# Designing a minibinder for an FPG-type domain-containing protein

The binder covers a surface made mostly of loops and short strands on an FPG-type domain-containing protein from Methanomassiliicoccales. Aliphatic, aromatic and proline residues lie there among charged and polar side chains. The 70-residue binder meets them with its second and third helices and the loop between.

Target sequence: MPYRIPPAKILSQSISEVIRSKGTVISQRKFSELVNANLRKKDPEYVASEERIRRMAIFKNLAKLHIHYRETKEPSDHGECPVCRSETKEIRNQTLSGENVRLGYRCTRCPYWTGPNKRIPVRYTFIALQQGVIEPAPKKRRKGDERYAQWKFA

Starting binder: NPEIKKEVKYLESEAKKAKKKVKPGSKLEAILKAAKYLIYFAKKSEALSPKEKKKYLRVARKNLEFILSQ

All structures and binding effects described here are computed predictions, not laboratory measurements. Each candidate carries mutations in the binder and is compared with the parent, the best design so far. Mutations carry forward only when a candidate becomes the parent.

## The end of helix 2 and the adjoining loop

How does p.Phe41Tyr + p.Glu46Lys fare against the starting design? Binder Phe41 rests on target Gly115 and Pro116, while binder Glu46 forms a salt bridge with target Lys73.

It is predicted to fare worse, and no reliable binding arrangement emerges. Lysine may repel target Lys73, but this pair alone cannot assign blame.

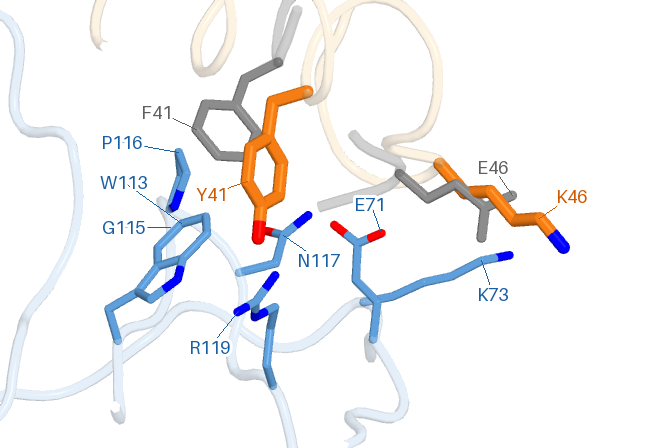
Mutations p.Phe41Tyr + p.Glu46Lys near target Lys73 and Pro116, with old side chains gray, new ones orange and target residues blue. These views use one predicted model apiece and draw its polar contacts as dashes; a bond that most other predictions lack is treated as absent in the text.

Does p.Ala47Val favor or disfavor binding? Ala47, in the binder's loop, lies against target Pro75 and Asn117.

It disfavors predicted binding. The binder's placement becomes uncertain, leaving no contacts to explain why valine fares poorly in this parent.

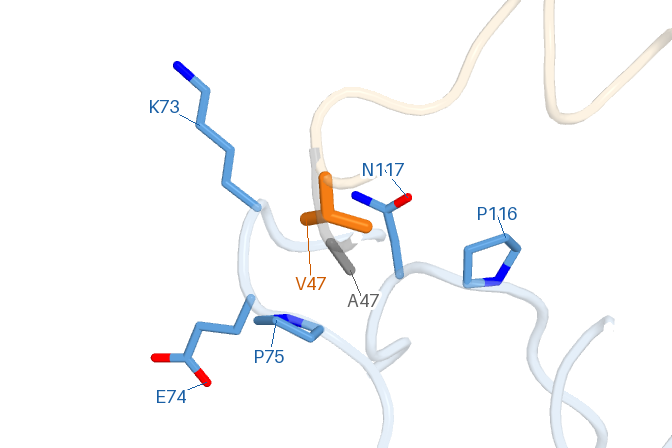
Mutation p.Ala47Val beside target Pro75 and Asn117.

Is binding lost with p.Phe41Tyr alone? The binder's original ring lies on target Gly115 and Pro116.

No, predicted binding improves, and this candidate becomes the parent. Tyrosine keeps the contact with target Pro116 and hydrogen-bonds to target Glu71, plausibly explaining the gain. Binder Tyr37 also gains contact with target Leu103, and binder Lys55 with target Glu99. The earlier setback now points to p.Glu46Lys.

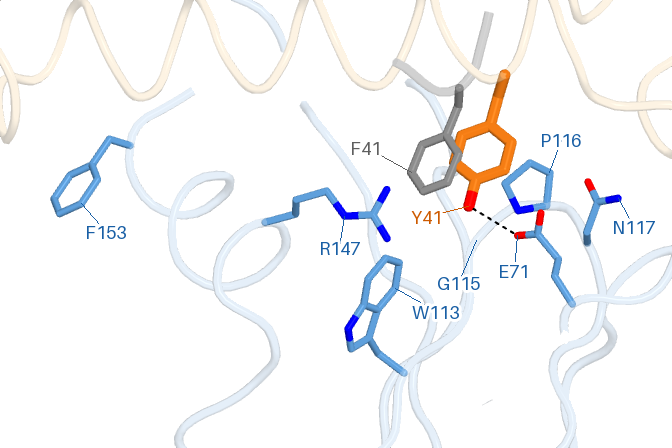
Mutation p.Phe41Tyr with target Glu71, Gly115 and Pro116.

## Charged and aromatic contacts across the interface

Where does p.Arg58Leu stand relative to the parent? Arg58, on binder helix 3, forms a salt bridge with target Glu99.

It stands far behind in predicted binding, with no dependable placement. Leucine cannot pair with a carboxylate, suggesting that this charge pair helps position the helix.

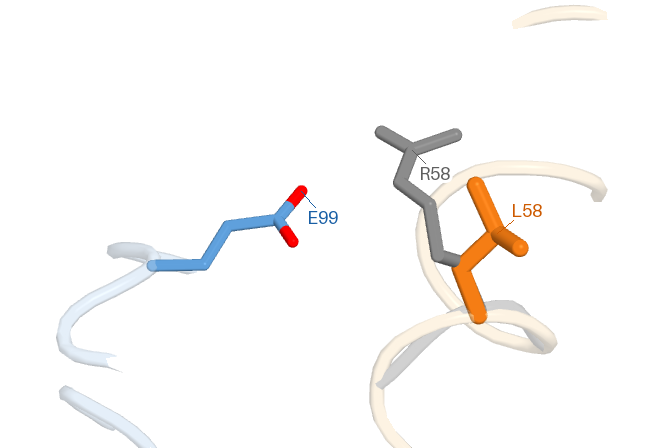
Mutation p.Arg58Leu, overlaid on the parent's pose, near target Glu99.

If built, would p.Tyr37Ala + p.Tyr56Trp beat the parent? Binder Tyr37 touches target Leu103 and Trp113, hydrogen-bonding to the former's backbone. Binder Tyr56 touches target Val101 and hydrogen-bonds to the backbone of target Arg102.

Probably not; it is predicted to fall far short, and the modelled complex is unreliable. Both hydroxyls disappear as one side chain shrinks and the other grows, so either mutation could be responsible.

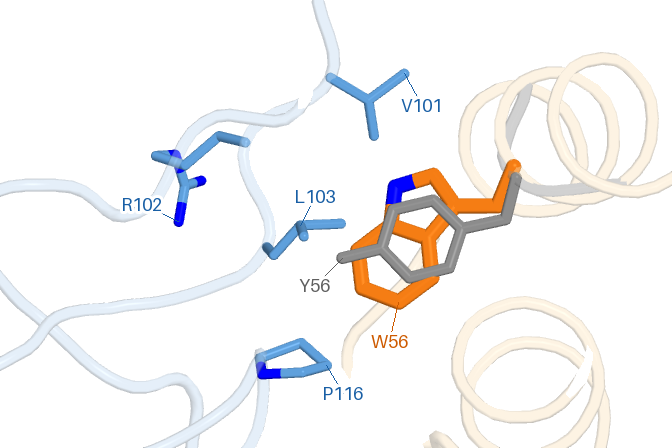
Mutation p.Tyr56Trp, overlaid on the parent's pose, near target Val101, Arg102 and Leu103.

Would one expect p.Lys33Asn + p.Glu46Tyr to bind less well than the parent? Binder Lys33 grazes target Trp151, and binder Glu46 pairs with target Lys73.

Yes, much weaker binding is expected, with no clear docking position. Losing the salt bridge is a plausible cause, although the mutations are not separated here.

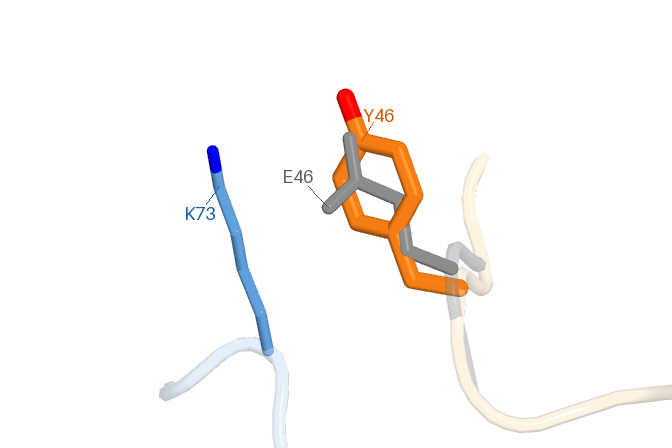
Mutation p.Glu46Tyr beside target Lys73.

How does p.Tyr41Asp compare with the parent? Binder Tyr41 hydrogen-bonds to target Glu71 and leans on target Pro116.

It fares worse in the prediction. Aspartate still touches the proline but loses the hydrogen bond, and binder Tyr37 lets go of target Leu103. A short, acidic side chain probably makes a poor partner for the target's glutamate.

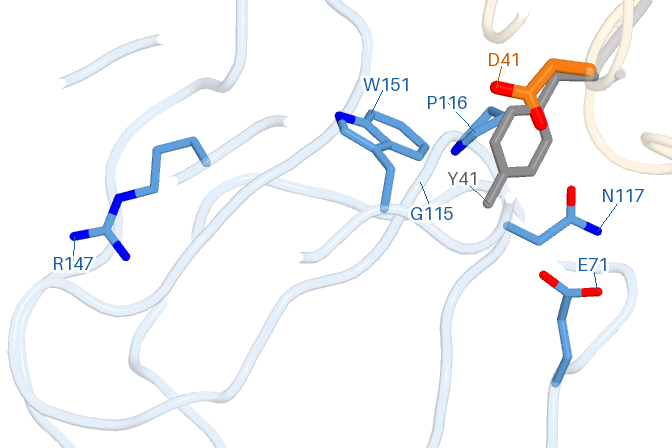
Mutation p.Tyr41Asp with target Glu71 and Pro116.

Does p.Glu46Ile help or hinder binding? Binder Glu46 lies along target Lys73 and pairs with its charge.

It greatly hinders predicted binding, leaving the placement unresolved. Candidates with lysine, tyrosine or isoleucine here all fall behind, suggesting that the negative charge matters.

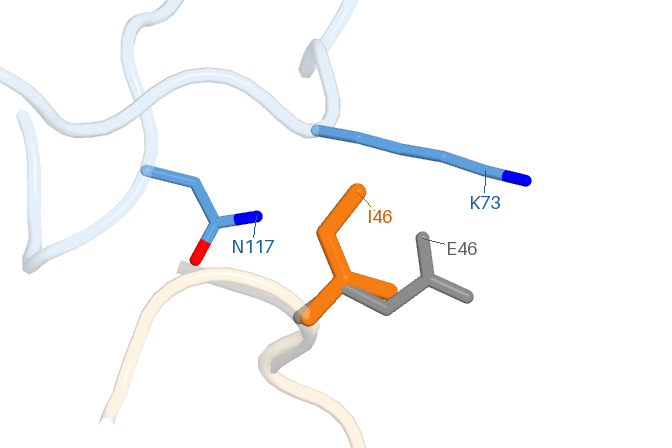
Mutation p.Glu46Ile, overlaid on the parent's pose, near target Lys73 and Asn117.

## The rim and the nonpolar patches

Is binding lost with p.Ile31Val? Ile31, on binder helix 2, touches target Leu96.

No, predicted binding is roughly preserved, and the parent stays. The shorter valine makes no lasting contact with the target, so this interaction appears dispensable.

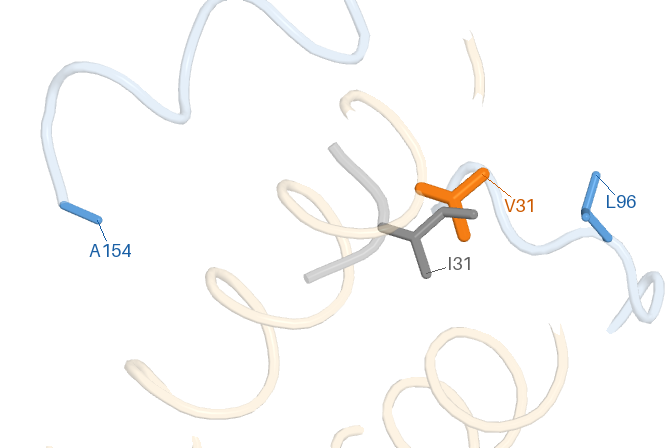
Mutation p.Ile31Val with target Leu96 and Ala154.

Where does p.Glu65Lys stand against the parent? Glu65, on binder helix 3, has no regular partner on the target.

It is about level in predicted binding and is not kept. Lysine finds no partner either, which probably explains the tolerance. Binder Lys55 and Lys62 lose contact with target Glu99 and Ser97, respectively, at little apparent cost.

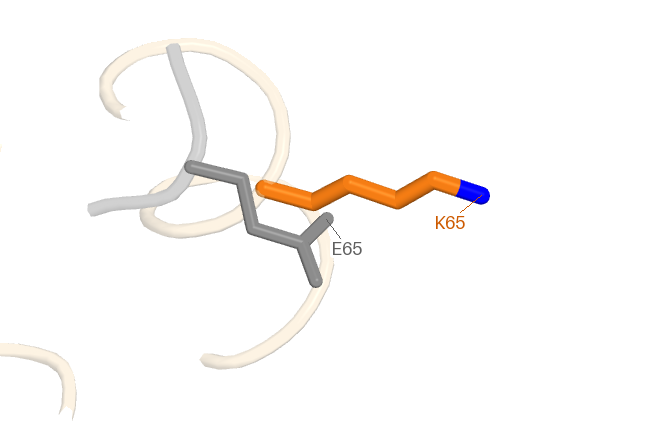
Mutation p.Glu65Lys, with no target residue near enough to draw.

Would p.Tyr56Val, once made, outdo the parent? Binder Tyr56 lies against target Val101 and hydrogen-bonds to the backbone of target Arg102.

Probably not; computed binding falls sharply, and no trustworthy arrangement remains. Valine is hydrophobic but lacks tyrosine's reach and hydroxyl, which this site seems to need.

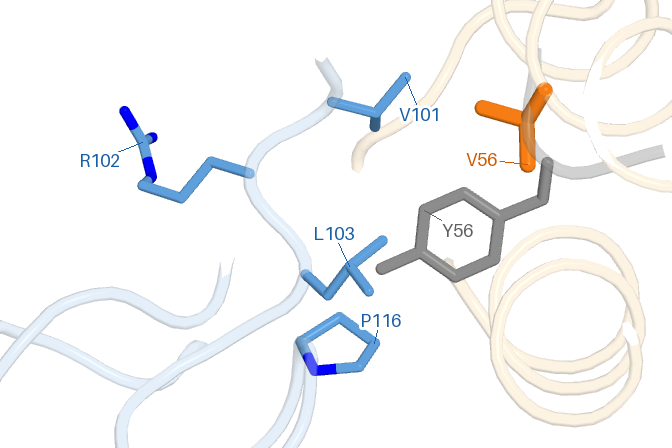
Mutation p.Tyr56Val beside target Val101, Arg102 and Leu103.

Should one anticipate weaker binding from p.Ala30Gln + p.Leu48Ala? Binder Ala30 has no consistent target contact, while binder Leu48 rests on target Pro116.

Yes, far weaker binding is predicted, without a settled position. Trimming the leucine may remove useful packing, but the larger glutamine could also interfere.

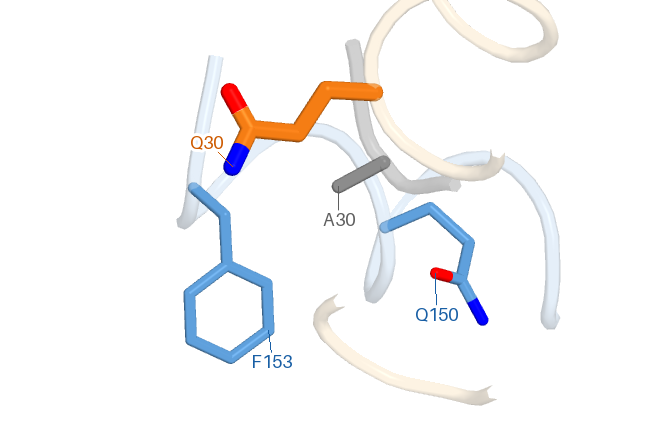
Mutation p.Ala30Gln, overlaid on the parent's pose, near target Gln150 and Phe153.

## The middle of helix 2 and the loop

How does p.Lys33Asn + p.Ala34Met fare beside the parent? Binder Lys33 only brushes target Trp151, while binder Ala34 sits against it.

It is predicted to fare better and becomes the parent. Binder Met34 reaches target Asn93 and Leu103, and binder Asn33 skims target Ala149 and Phe153, though binder Val59 loses contact with target Val101. Methionine's longer reach may improve packing, but neither mutation is tested alone.

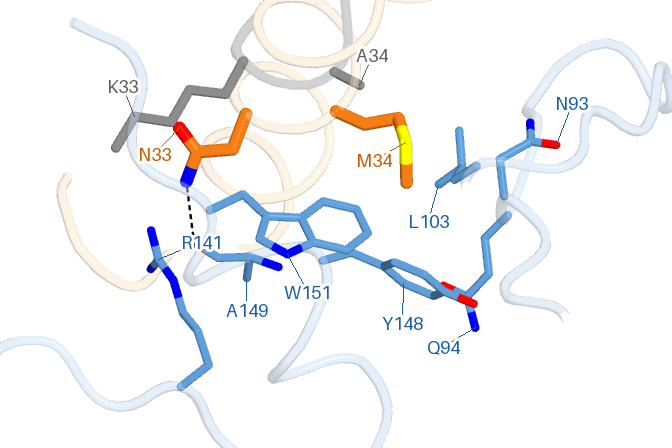
Mutations p.Lys33Asn + p.Ala34Met with target Asn93, Leu103 and Trp151.

Is p.Tyr37Leu favorable or unfavorable for binding? Binder Tyr37 now touches target Leu103, Trp113 and Trp151, and hydrogen-bonds to that leucine's backbone.

It favors predicted binding and is carried forward. Binder Leu37 nestles among target Leu103, Tyr148, Trp151 and Phe153. Binder Lys36 gains contact with target Tyr148, and binder Tyr41 with target Leu103 and Gly115, while binder Ile31 leaves target Leu96. A better hydrophobic fit probably outweighs the lost hydrogen bond.

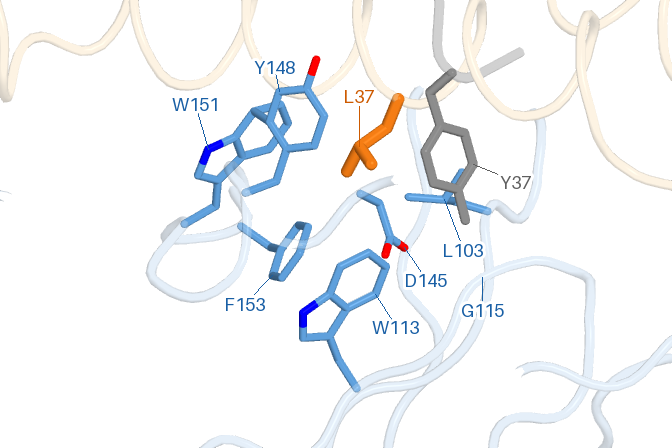
Mutation p.Tyr37Leu among target Leu103, Tyr148, Trp151 and Phe153.

Is binding lost with p.Ala47Gly? Binder Ala47 still touches target Pro75 and Asn117.

Yes, predicted binding declines steeply, and the binder cannot be placed reliably. Glycine removes the methyl group and may also make the loop too flexible.

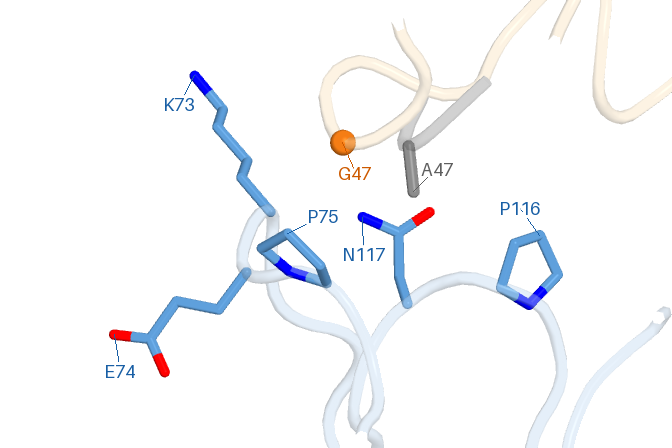
Mutation p.Ala47Gly beside target Pro75 and Asn117.

Where does p.Lys36Ile + p.Ala47Val stand relative to the parent? Binder Lys36 touches target Tyr148, and binder Ala47 meets target Pro75 and Asn117.

It stands ahead in predicted binding and is kept. Binder Ile36 rests on target Trp151, binder Val47 adds target Lys73 and Glu74 to alanine's contacts, and binder Tyr41 regains its hydrogen bond to target Glu71. Added nonpolar packing may help, but neither mutation can claim the gain alone. Valine sets the starting design back, so its effect apparently depends on the surrounding sequence.

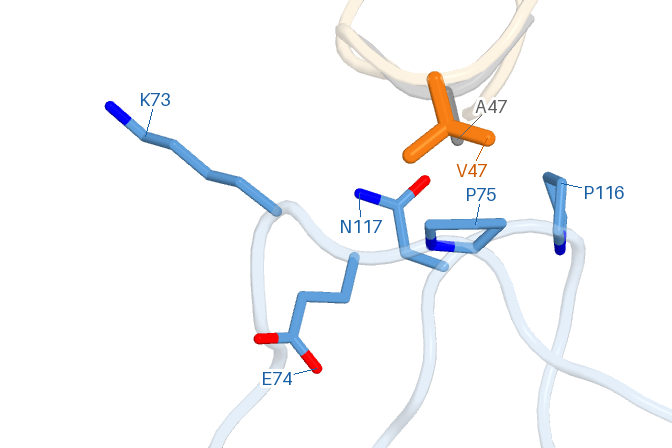
Mutation p.Ala47Val with target Lys73, Glu74, Pro75 and Asn117.

## The whole interface

The best design carries p.Lys33Asn + p.Ala34Met + p.Lys36Ile + p.Tyr37Leu + p.Phe41Tyr + p.Ala47Val. It is predicted to bind far better than the start, with a confidently modelled interface.

Final binder: NPEIKKEVKYLESEAKKAKKKVKPGSKLEAILNMAILLIYYAKKSEVLSPKEKKKYLRVARKNLEFILSQ

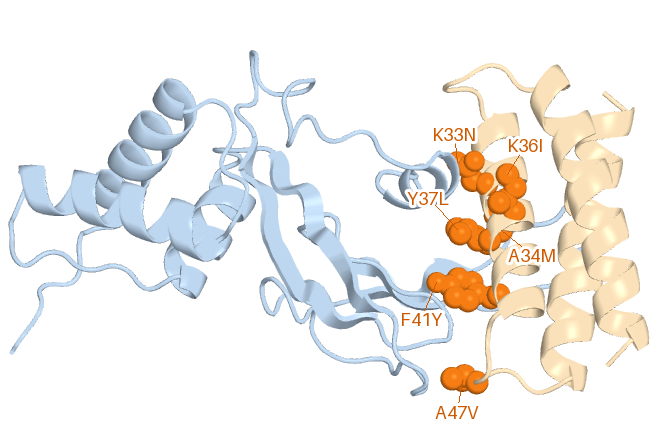
The final complex, with the target pale blue, the binder pale orange and side chains that differ from the start as orange spheres.

On binder helix 2, the predictions favor leucine at 37 against the target's aromatic cluster and tyrosine at 41 reaching target Glu71. Methionine at 34 and isoleucine at 36 extend this hydrophobic face, although each is tested only in a pair.

In the binder's loop, they favor glutamate at 46 opposite target Lys73, alanine or valine at 47 depending on context, and probably leucine at 48. On helix 3, they favor tyrosine at 56 for its bond to the target's backbone and arginine at 58 opposite target Glu99. Binder positions 31 and 65 tolerate the mutations tried.

The predictions argue against breaking either salt bridge, replacing binder Tyr56, or placing aspartate at 41 or glycine at 47.